# Side-chain swaps in a nanobody against a GIY-YIG nuclease family protein

The target was a GIY-YIG nuclease family protein, possibly a single domain of it. The site combined a helix near its N-terminus, a nearby strand and a largely looped stretch toward its C-terminus.

Target sequence: MAFYLVRARPRRELVAELSHRLEQGEFHQLRPFGHALTHSLQEARWDSAAREAVWEEEDYCTPPLAQERAAVLDRYFENLRVERVREGEGWQQIASLPSLWEPATNPDGEGARP

Starting nanobody sequence: QVQLVESGGGLVQAGGSLRLSCAASGSSISPYDMGWYRQAPGKQRDFLAVIITDGRTNYADSVKGRFTISRDNAKNTAYLQMNSLKVEDTAVYYCAAYEYFEGLTTYWGQGTQVTVSS

In silico complex, binder last:
Amino acid sequence: MAFYLVRARPRRELVAELSHRLEQGEFHQLRPFGHALTHSLQEARWDSAAREAVWEEEDYCTPPLAQERAAVLDRYFENLRVERVREGEGWQQIASLPSLWEPATNPDGEGARP
Amino acid sequence: QVQLVESGGGLVQAGGSLRLSCAASGSSISPYDMGWYRQAPGKQRDFLAVIITDGRTNYADSVKGRFTISRDNAKNTAYLQMNSLKVEDTAVYYCAAYEYFEGLTTYWGQGTQVTVSS
């Protein structure tokens, strides 16, 4: 089973939509990769110097990530690149990066989050 | 740090229109992407619209063609024009500002109630 460290630049106008669809679990129904993709995107990190999202992705197709790109990734990201890794090594390489999905709060309301 | 205050909510008949305003203070909105969300009781928060710093926009399918997001950086304000309102649009509406400094950071307003009666 193959794993990839993925780097891609988010399309800024679509990031809020992606966040919403991830929260709704909309990708779980995409077989066979939907749960792995959901987990990878929820845990994605942010490389501020490169302005890229970075995550480890489990490979379910040939060529690597072809189905994930067609169904989801190409809509939300550009300049997608992959590097083959062993399971967990991609996450280890990026463990020091902050989460892509950093919640923040307005000072008056520690978050209007429900 | 930017602070956001929504206004313009209220009671409106189905088929009517409202314009929501999101006034910012503490900093300029110029470097932020601006967004609108809503939350009905017992439901998850729904994304509605975003306008990025260069003016490009994106809308949720449920509001596309009925709602329009805009911004006026000189007035430090973002807007949501809501037309053809439906009872299911009843919710608390939240303004958001996005920053990409250390990941995607979202600053939220307090919300404004919109109630659409049949």
């Amino acid at each position: 089973m193959a794993f990839y460290l993925v780097r891609a630049r988010p399309r800024r106008e679509l990031v809020a939509e992606l966040s919403h669809r991830l929260e709704q679990g909309e990708f779980h129904q995409l077989r066979p990769f939907g749960h792995a993709l959901t987990h990878s995107l929820q845990e994605a990190r942010w490389d501020s110097a490169a302005r890229e999202a970075v995550w480890e992705e489990e490979d379910y197709c040939t060529p690597p990530l072809a189905q994930e790109r067609a169904a989801v990734l190409d809509r939300y990201f550009e300049n997608l690149r992959v590097e083959r890794v062993r399971e967990g090594e991609g996450w280890q390489q990026i463990a020091s990066l902050p989460s892509l999905w950093e919640p923040a709060t307005n000072p008056d309301g520690e978050g209007a989050r429900p | 740090q930017v602070q956001l205050v929504e206004s313009g909510g209220g009671l409106v008949q189905a088929g009517g229109s409202l314009r929501l305003s999101c006034a910012a203070s503490g900093s300029s909105i110029s470097p932020y992407d601006m967004g609108w969300y809503r939350q009905a009781p017992g439901k998850q928060r729904d994304f509605l619209a975003v306008i990025i710093t260069d003016g490009r926009t994106n809308y949720a399918d449920s509001v596309k063609g009925r709602f329009t997001i805009s911004r006026d950086n000189a007035k430090n304000t973002a807007y949501l024009q809501m037309n053809s309102l439906k009872v299911e649009d009843t919710a608390v509406y939240y303004c958001a500002a996005y920053e990409y400094f250390e990941g995607l950071t979202t600053y939220w307003g307090q919300g404004t109630q919109v109630t659409v009666s049949s």

All structures and effects were computed rather than measured, with each ranking based on how a prediction model rated the interface. Residues are numbered sequentially along each chain.

In the starting design, binder Asp33 and Arg56 formed salt bridges with target Arg12 and Glu13, respectively, and binder Asn58 hydrogen-bonded to target Glu17. The binder's framework residue Phe47 lay against the same helix, while CDR3 reached target Trp46 and the stretch from Leu100 to Glu102. Each variant was built from and compared with the working design, the highest-ranked sequence up to that point.

## Arg56Ser/Leu104Pro

The Arg56Ser/Leu104Pro variant ranked far lower than the starting design and was discarded. Binder Arg56 in CDR2 had paired with target Glu13, while binder Leu104 in CDR3 had rested on target Trp101 and made backbone hydrogen bonds with target Leu100 and Glu102.

The variant could not be placed reliably on the target. Serine cannot form a salt bridge, and proline has no backbone amide hydrogen to donate, so either swap could have been responsible.

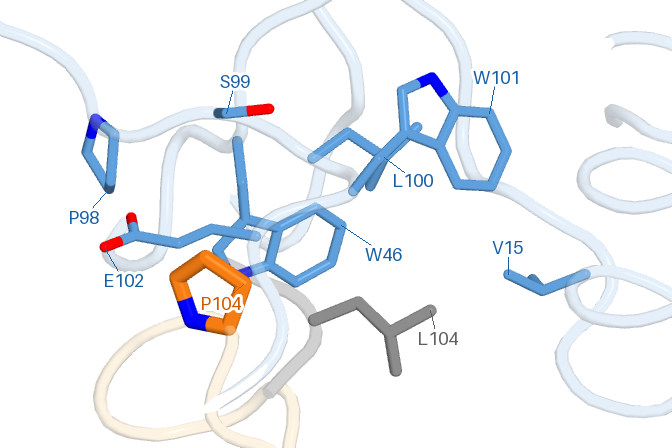
Leu104Pro is shown near target Leu100, Trp101 and Glu102, with the old side chain in gray, the new one in orange and target residues in blue. Throughout, dashed lines are the polar contacts of just the one model drawn; only those that persist from model to model count as bonds in the text.

## Tyr98Leu

With Tyr98Leu in CDR3, the nanobody ranked higher and became the working design. The tyrosine had only grazed target Ala16, and the leucine made no consistent contact with the target. Elsewhere, binder Val50 lost its packing against target Glu13. These contacts did not explain the gain.

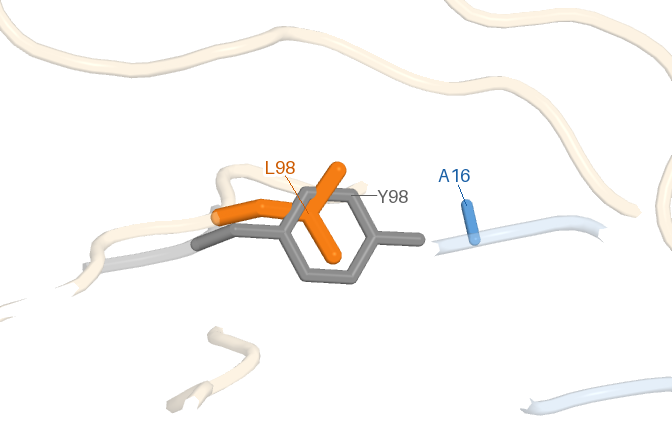
Tyr98Leu is shown beside target Ala16.

## Tyr100Arg

Tyr100Arg ranked far lower, so the tyrosine stayed. Its ring had extended from CDR3 to lie against target Arg12 and Val15, whereas the arginine variant had no dependable predicted arrangement. A likely reason was that the swap brought a positive charge close to target Arg12 while removing a surface suited to nonpolar packing.

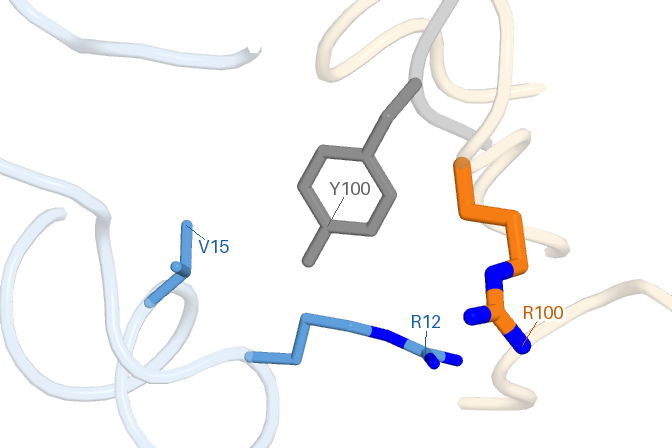
Tyr100Arg is shown with target Arg12 and Val15.

## Ile52Gly/Glu102Gly

The double swap Ile52Gly/Glu102Gly ranked far below the working design and was dropped. Binder Ile52 in CDR2 had packed against target Arg12 and Glu13, and binder Glu102 in CDR3 against target Pro98. With both side chains gone, the model found no convincing placement. Glycine removes packing surface and loosens the backbone, and either effect could have mattered at either position.

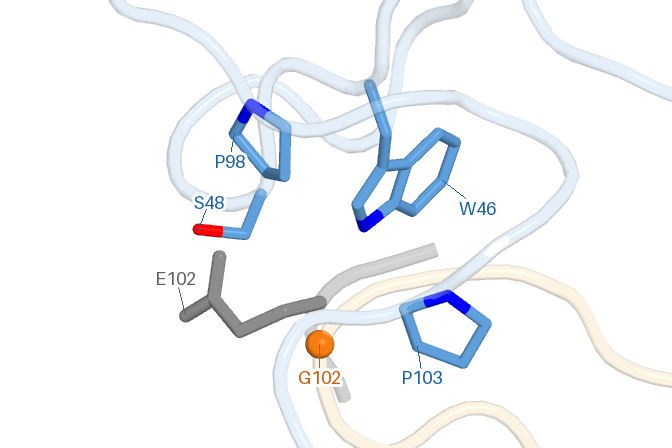
The binder's Glu102Gly swap is shown with target Trp46, Ser48, Pro98 and Pro103.

## Arg56Tyr

Arg56Tyr ranked lower and was not kept. The tyrosine still reached target Glu13, but simple packing replaced the salt bridge. This suggested that position 56 contributed through its positive charge, for which a large neutral ring was an incomplete substitute.

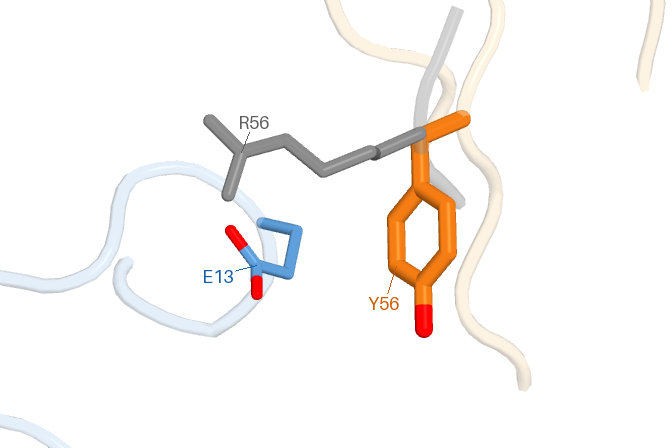
Arg56Tyr is shown next to target Glu13.

## Glu99Thr/Leu104Phe

Two CDR3 swaps, Glu99Thr/Leu104Phe, produced a higher-ranking variant and joined Tyr98Leu in the working design. Neither residue at binder position 99 engaged the target consistently. Binder Leu104 had touched target Trp101 and made a backbone hydrogen bond with target Leu100. Phe104 preserved both, added packing against target Val15, Ala16 and Ser19, and restored the starting design's backbone bond to target Glu102.

The larger ring appeared to bridge the target's helix and its C-terminal stretch. That made it a plausible source of the gain, but no variant separated it from Glu99Thr.

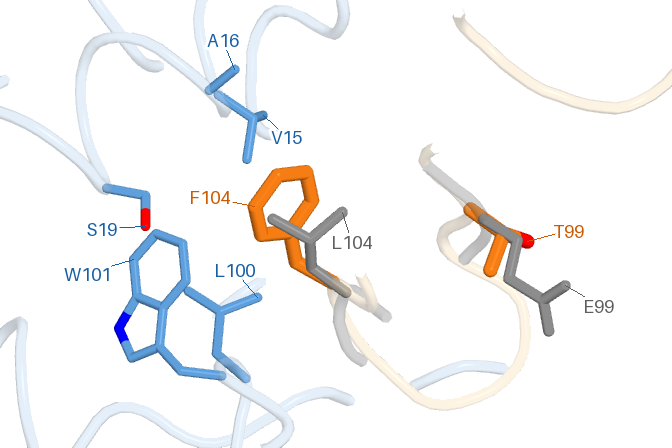
Leu104Phe and Glu99Thr are shown with target Val15, Ala16, Ser19, Leu100 and Trp101.

## Phe101Ser

Phe101Ser left the ranking essentially unchanged and was not adopted. This CDR3 phenylalanine had only brushed target Trp46 and Ser48, and the serine made a hydrogen bond to Trp46 through its backbone. The aromatic ring therefore seemed to contribute little.

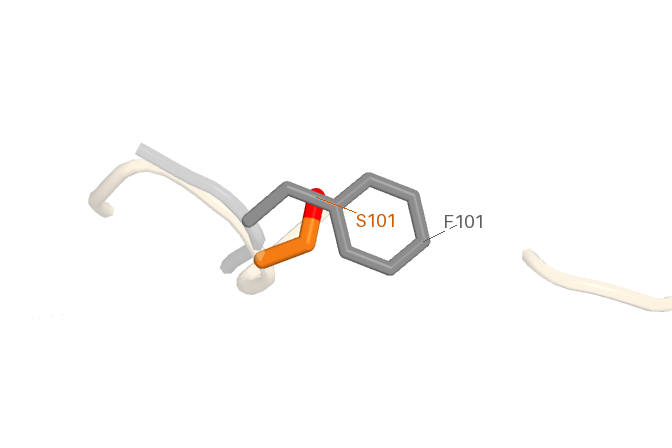
Phe101Ser is shown with no target residue close enough to be drawn.

## Ile52Thr

The Ile52Thr variant ranked lower, and isoleucine was retained. Threonine still lay against target Arg12 and Glu13, but packing was lost between binder Gln44 and target Gln24 and between binder Phe104 and target Ser19. Being smaller and more polar, threonine may have fitted less well against the hydrocarbon stems of the two charged target residues.

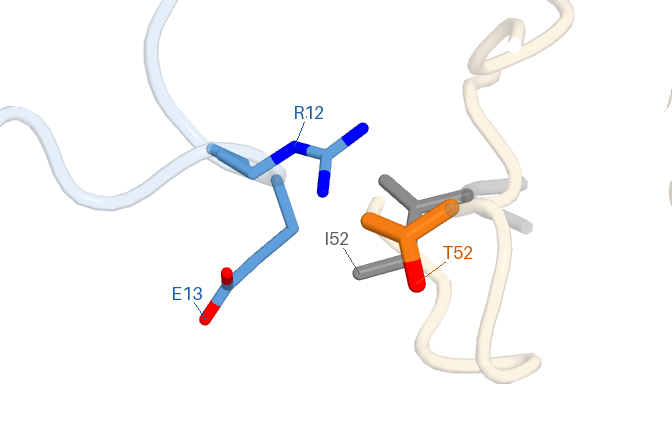
Ile52Thr is shown against target Arg12 and Glu13.

## Arg56Leu/Tyr100Gln

Arg56Leu/Tyr100Gln gave a lower rank, and the working design stood. Binder Leu56 touched target Glu13 without the former salt bridge. Binder Tyr100 had packed against target Arg12 and Val15, hydrogen-bonded to the Arg12 backbone and used its own backbone to bond to target Trp46. Gln100 kept only the packing against Arg12.

The nanobody also shifted. Its Phe104 traded target Ala16 and Ser19 for target Trp46 and Leu100, and its Gln44 stopped packing against target Gln24. Both the missing charge at 56 and the reduced nonpolar surface at 100 could have contributed.

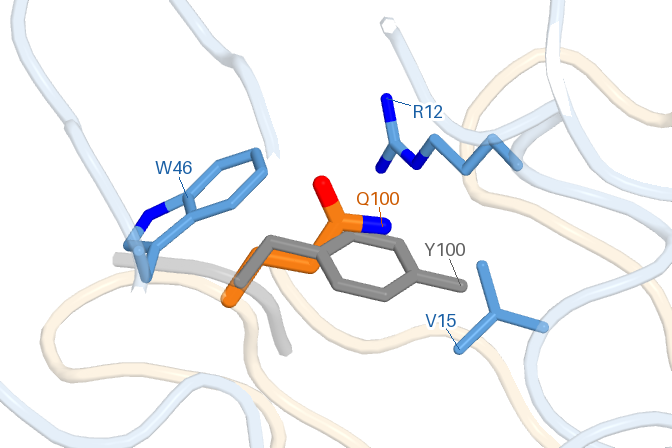
Tyr100Gln is shown with target Arg12, Val15 and Trp46.

## Tyr100Gly/Phe101Tyr

Tyr100Gly/Phe101Tyr ranked lower and was set aside. Glycine maintained none of binder Tyr100's contacts, while Tyr101 skimmed target Trp46 and Ser48 much as phenylalanine had. Binder Phe104 again exchanged target Ala16 and Ser19 for target Trp46 and Leu100. Emptying position 100 was the likelier cause, though that swap was not tested alone.

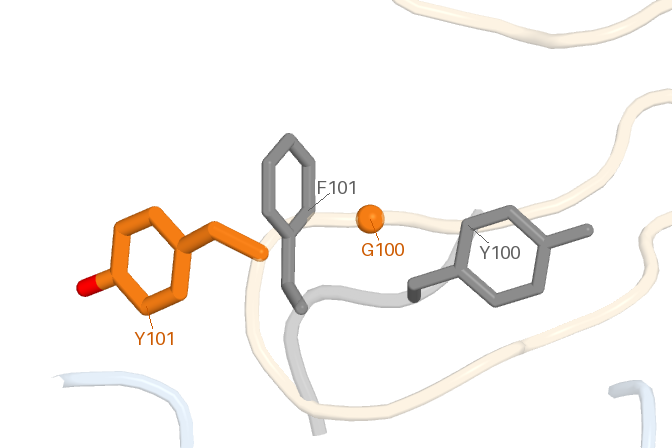
Tyr100Gly/Phe101Tyr is shown with the old binder laid onto the new pose and no target residue near enough to draw.

## Ile52Thr/Asn58Tyr

The CDR2 pair Ile52Thr/Asn58Tyr ranked far lower and was rejected. Binder Ile52 had rested against target Arg12 and Glu13, while binder Asn58 had touched target Leu14 and hydrogen-bonded to target Glu17. No trustworthy complex emerged for the variant. Because Ile52Thr alone had caused a smaller drop, Asn58Tyr probably added to the damage, perhaps by forcing a bulky ring into a space suited to a short amide.

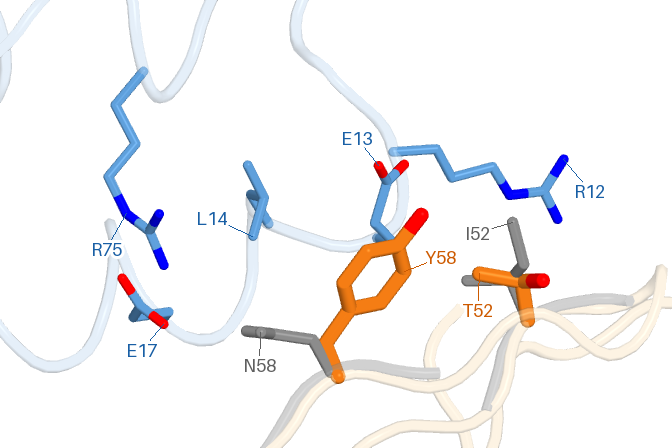
Ile52Thr/Asn58Tyr is shown laid onto the earlier design's pose, near target Arg12, Glu13, Leu14, Glu17 and Arg75.

## Asp33Asn

In CDR1, Asp33Asn sent the ranking far lower, so aspartate remained. Binder Asp33 had packed against target Arg12 and formed a salt bridge with it, and after the swap the nanobody's position became uncertain. Asparagine resembles aspartate in shape but is neutral, which pointed to the negative charge as the important feature.

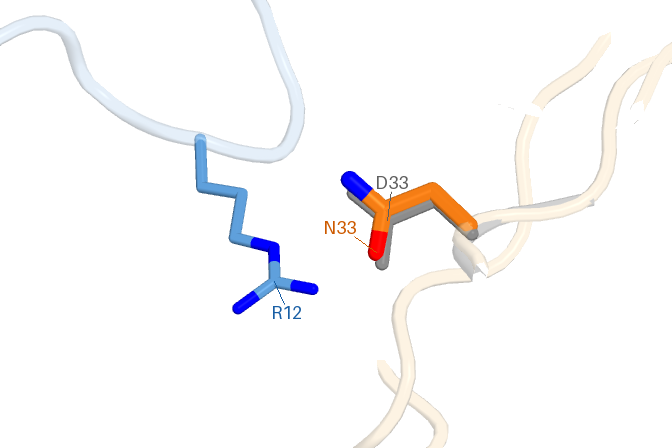
Asp33Asn is shown laid onto the earlier design's pose, beside target Arg12.

## Val50Tyr/Tyr100Ile

With Val50Tyr/Tyr100Ile, the variant ranked far lower and went no further. Binder Val50 in CDR2 had just reached target Glu13, while binder Tyr100 had engaged target Arg12, Val15 and Trp46. The new complex could not be modelled reliably. Tyrosine may have crowded position 50, or isoleucine, which branches close to the backbone, may have fitted position 100 poorly.

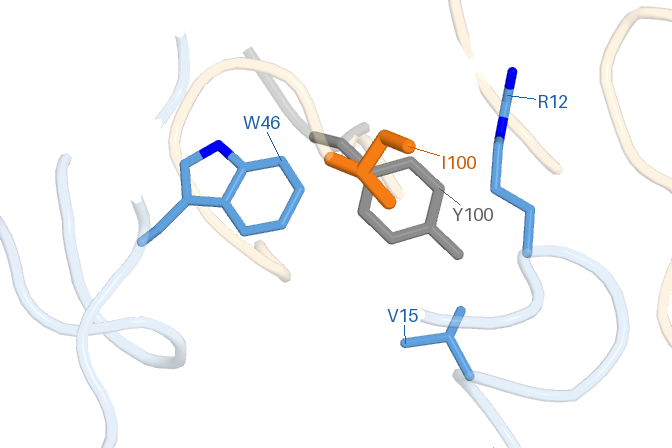
Tyr100Ile is shown with target Arg12, Val15 and Trp46.

## Pro31Gln

The Pro31Gln variant ranked about level with the working design, which kept its proline. This CDR1 residue had made only glancing contact with target Arg12, and glutamine formed no lasting contact. The position appeared to lie at a tolerant edge of the interface.

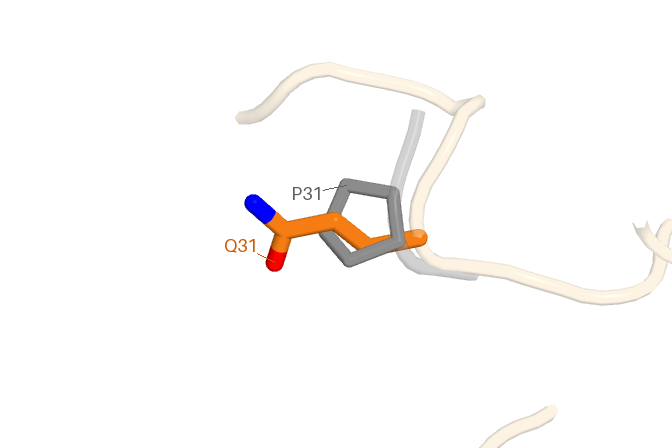
Pro31Gln is shown with no target residue near enough to appear.

## Asn58Arg

Asn58Arg ranked far lower, leaving asparagine in place. Binder Asn58 had contacted target Leu14 and Glu17, whereas the variant's placement was doubtful. Arginine might have paired with Glu17, so this result, like that with tyrosine, suggested too little room for a large side chain.

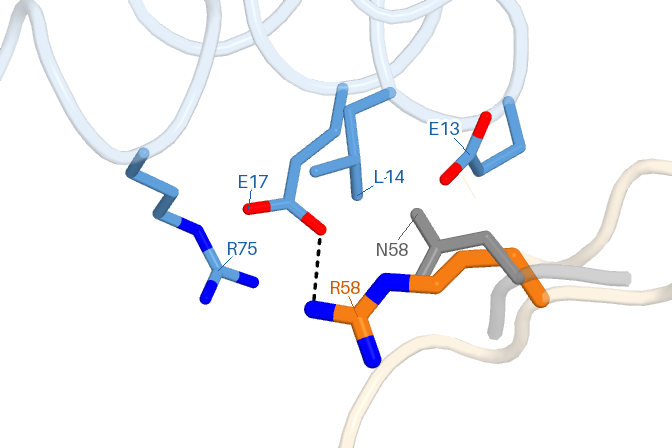
Asn58Arg is shown with target Glu13, Leu14, Glu17 and Arg75.

## Tyr100Leu/Thr106Gly

The CDR3 pair Tyr100Leu/Thr106Gly ranked far higher and entered the working design. Binder Leu100 gave up tyrosine's hydrogen bonds and its packing against target Arg12 and Val15, resting instead on target Trp46. Binder Thr106 had only grazed target Thr105, but Gly106 formed a backbone-to-backbone hydrogen bond with it. Binder Leu98 and Trp108 gained packing against target Pro114, while binder Gln44 lost its packing against target Gln24.

Glycine may have let the two backbones approach closely, and leucine offered a nonpolar partner for the tryptophan ring. Neither swap was tested alone.

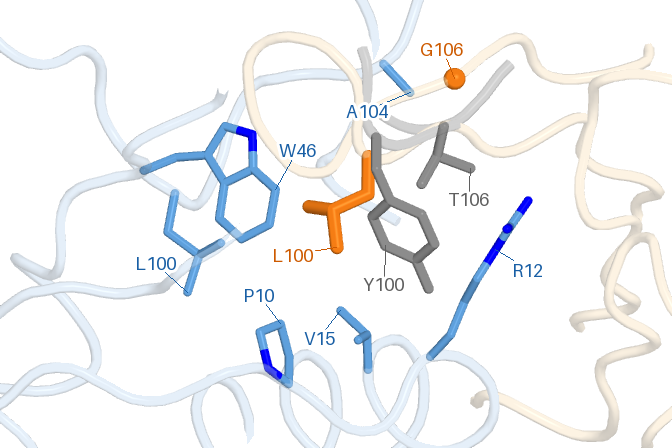
Tyr100Leu/Thr106Gly is shown with target Pro10, Arg12, Val15, Trp46, Leu100 and Ala104.

## The final design and the target's preferences

The best design carried Tyr98Leu/Glu99Thr/Tyr100Leu/Leu104Phe/Thr106Gly. It ranked far higher than the start, with a confidently predicted interface.

Final nanobody sequence: QVQLVESGGGLVQAGGSLRLSCAASGSSISPYDMGWYRQAPGKQRDFLAVIITDGRTNYADSVKGRFTISRDNAKNTAYLQMNSLKVEDTAVYYCAALTLFEGFTGYWGQGTQVTVSS

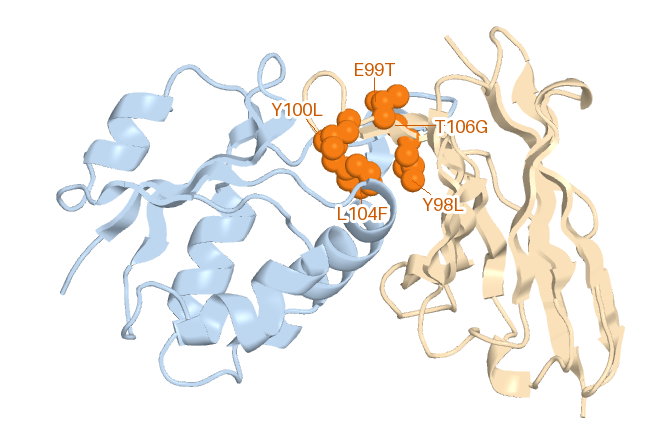
The final complex is shown with the target in pale blue, the binder in pale orange and side chains that differ from the start as orange spheres.

Along the target's helix, the predictions favored complementary charges, with binder Asp33 facing target Arg12 and binder Arg56 facing target Glu13. They also favored nonpolar Ile52 and compact Asn58 on the binder. In CDR3, they preferred a combination of leucine at 100 against target Trp46, phenylalanine at 104 between the helix and target Trp101, and glycine at 106 beside the backbone of target Thr105.

Binder positions 31 and 101 tolerated the single swaps tried. The predictions argued against neutralizing 33 or 56, making 52 smaller and more polar, enlarging 58, or putting a positive charge at 100.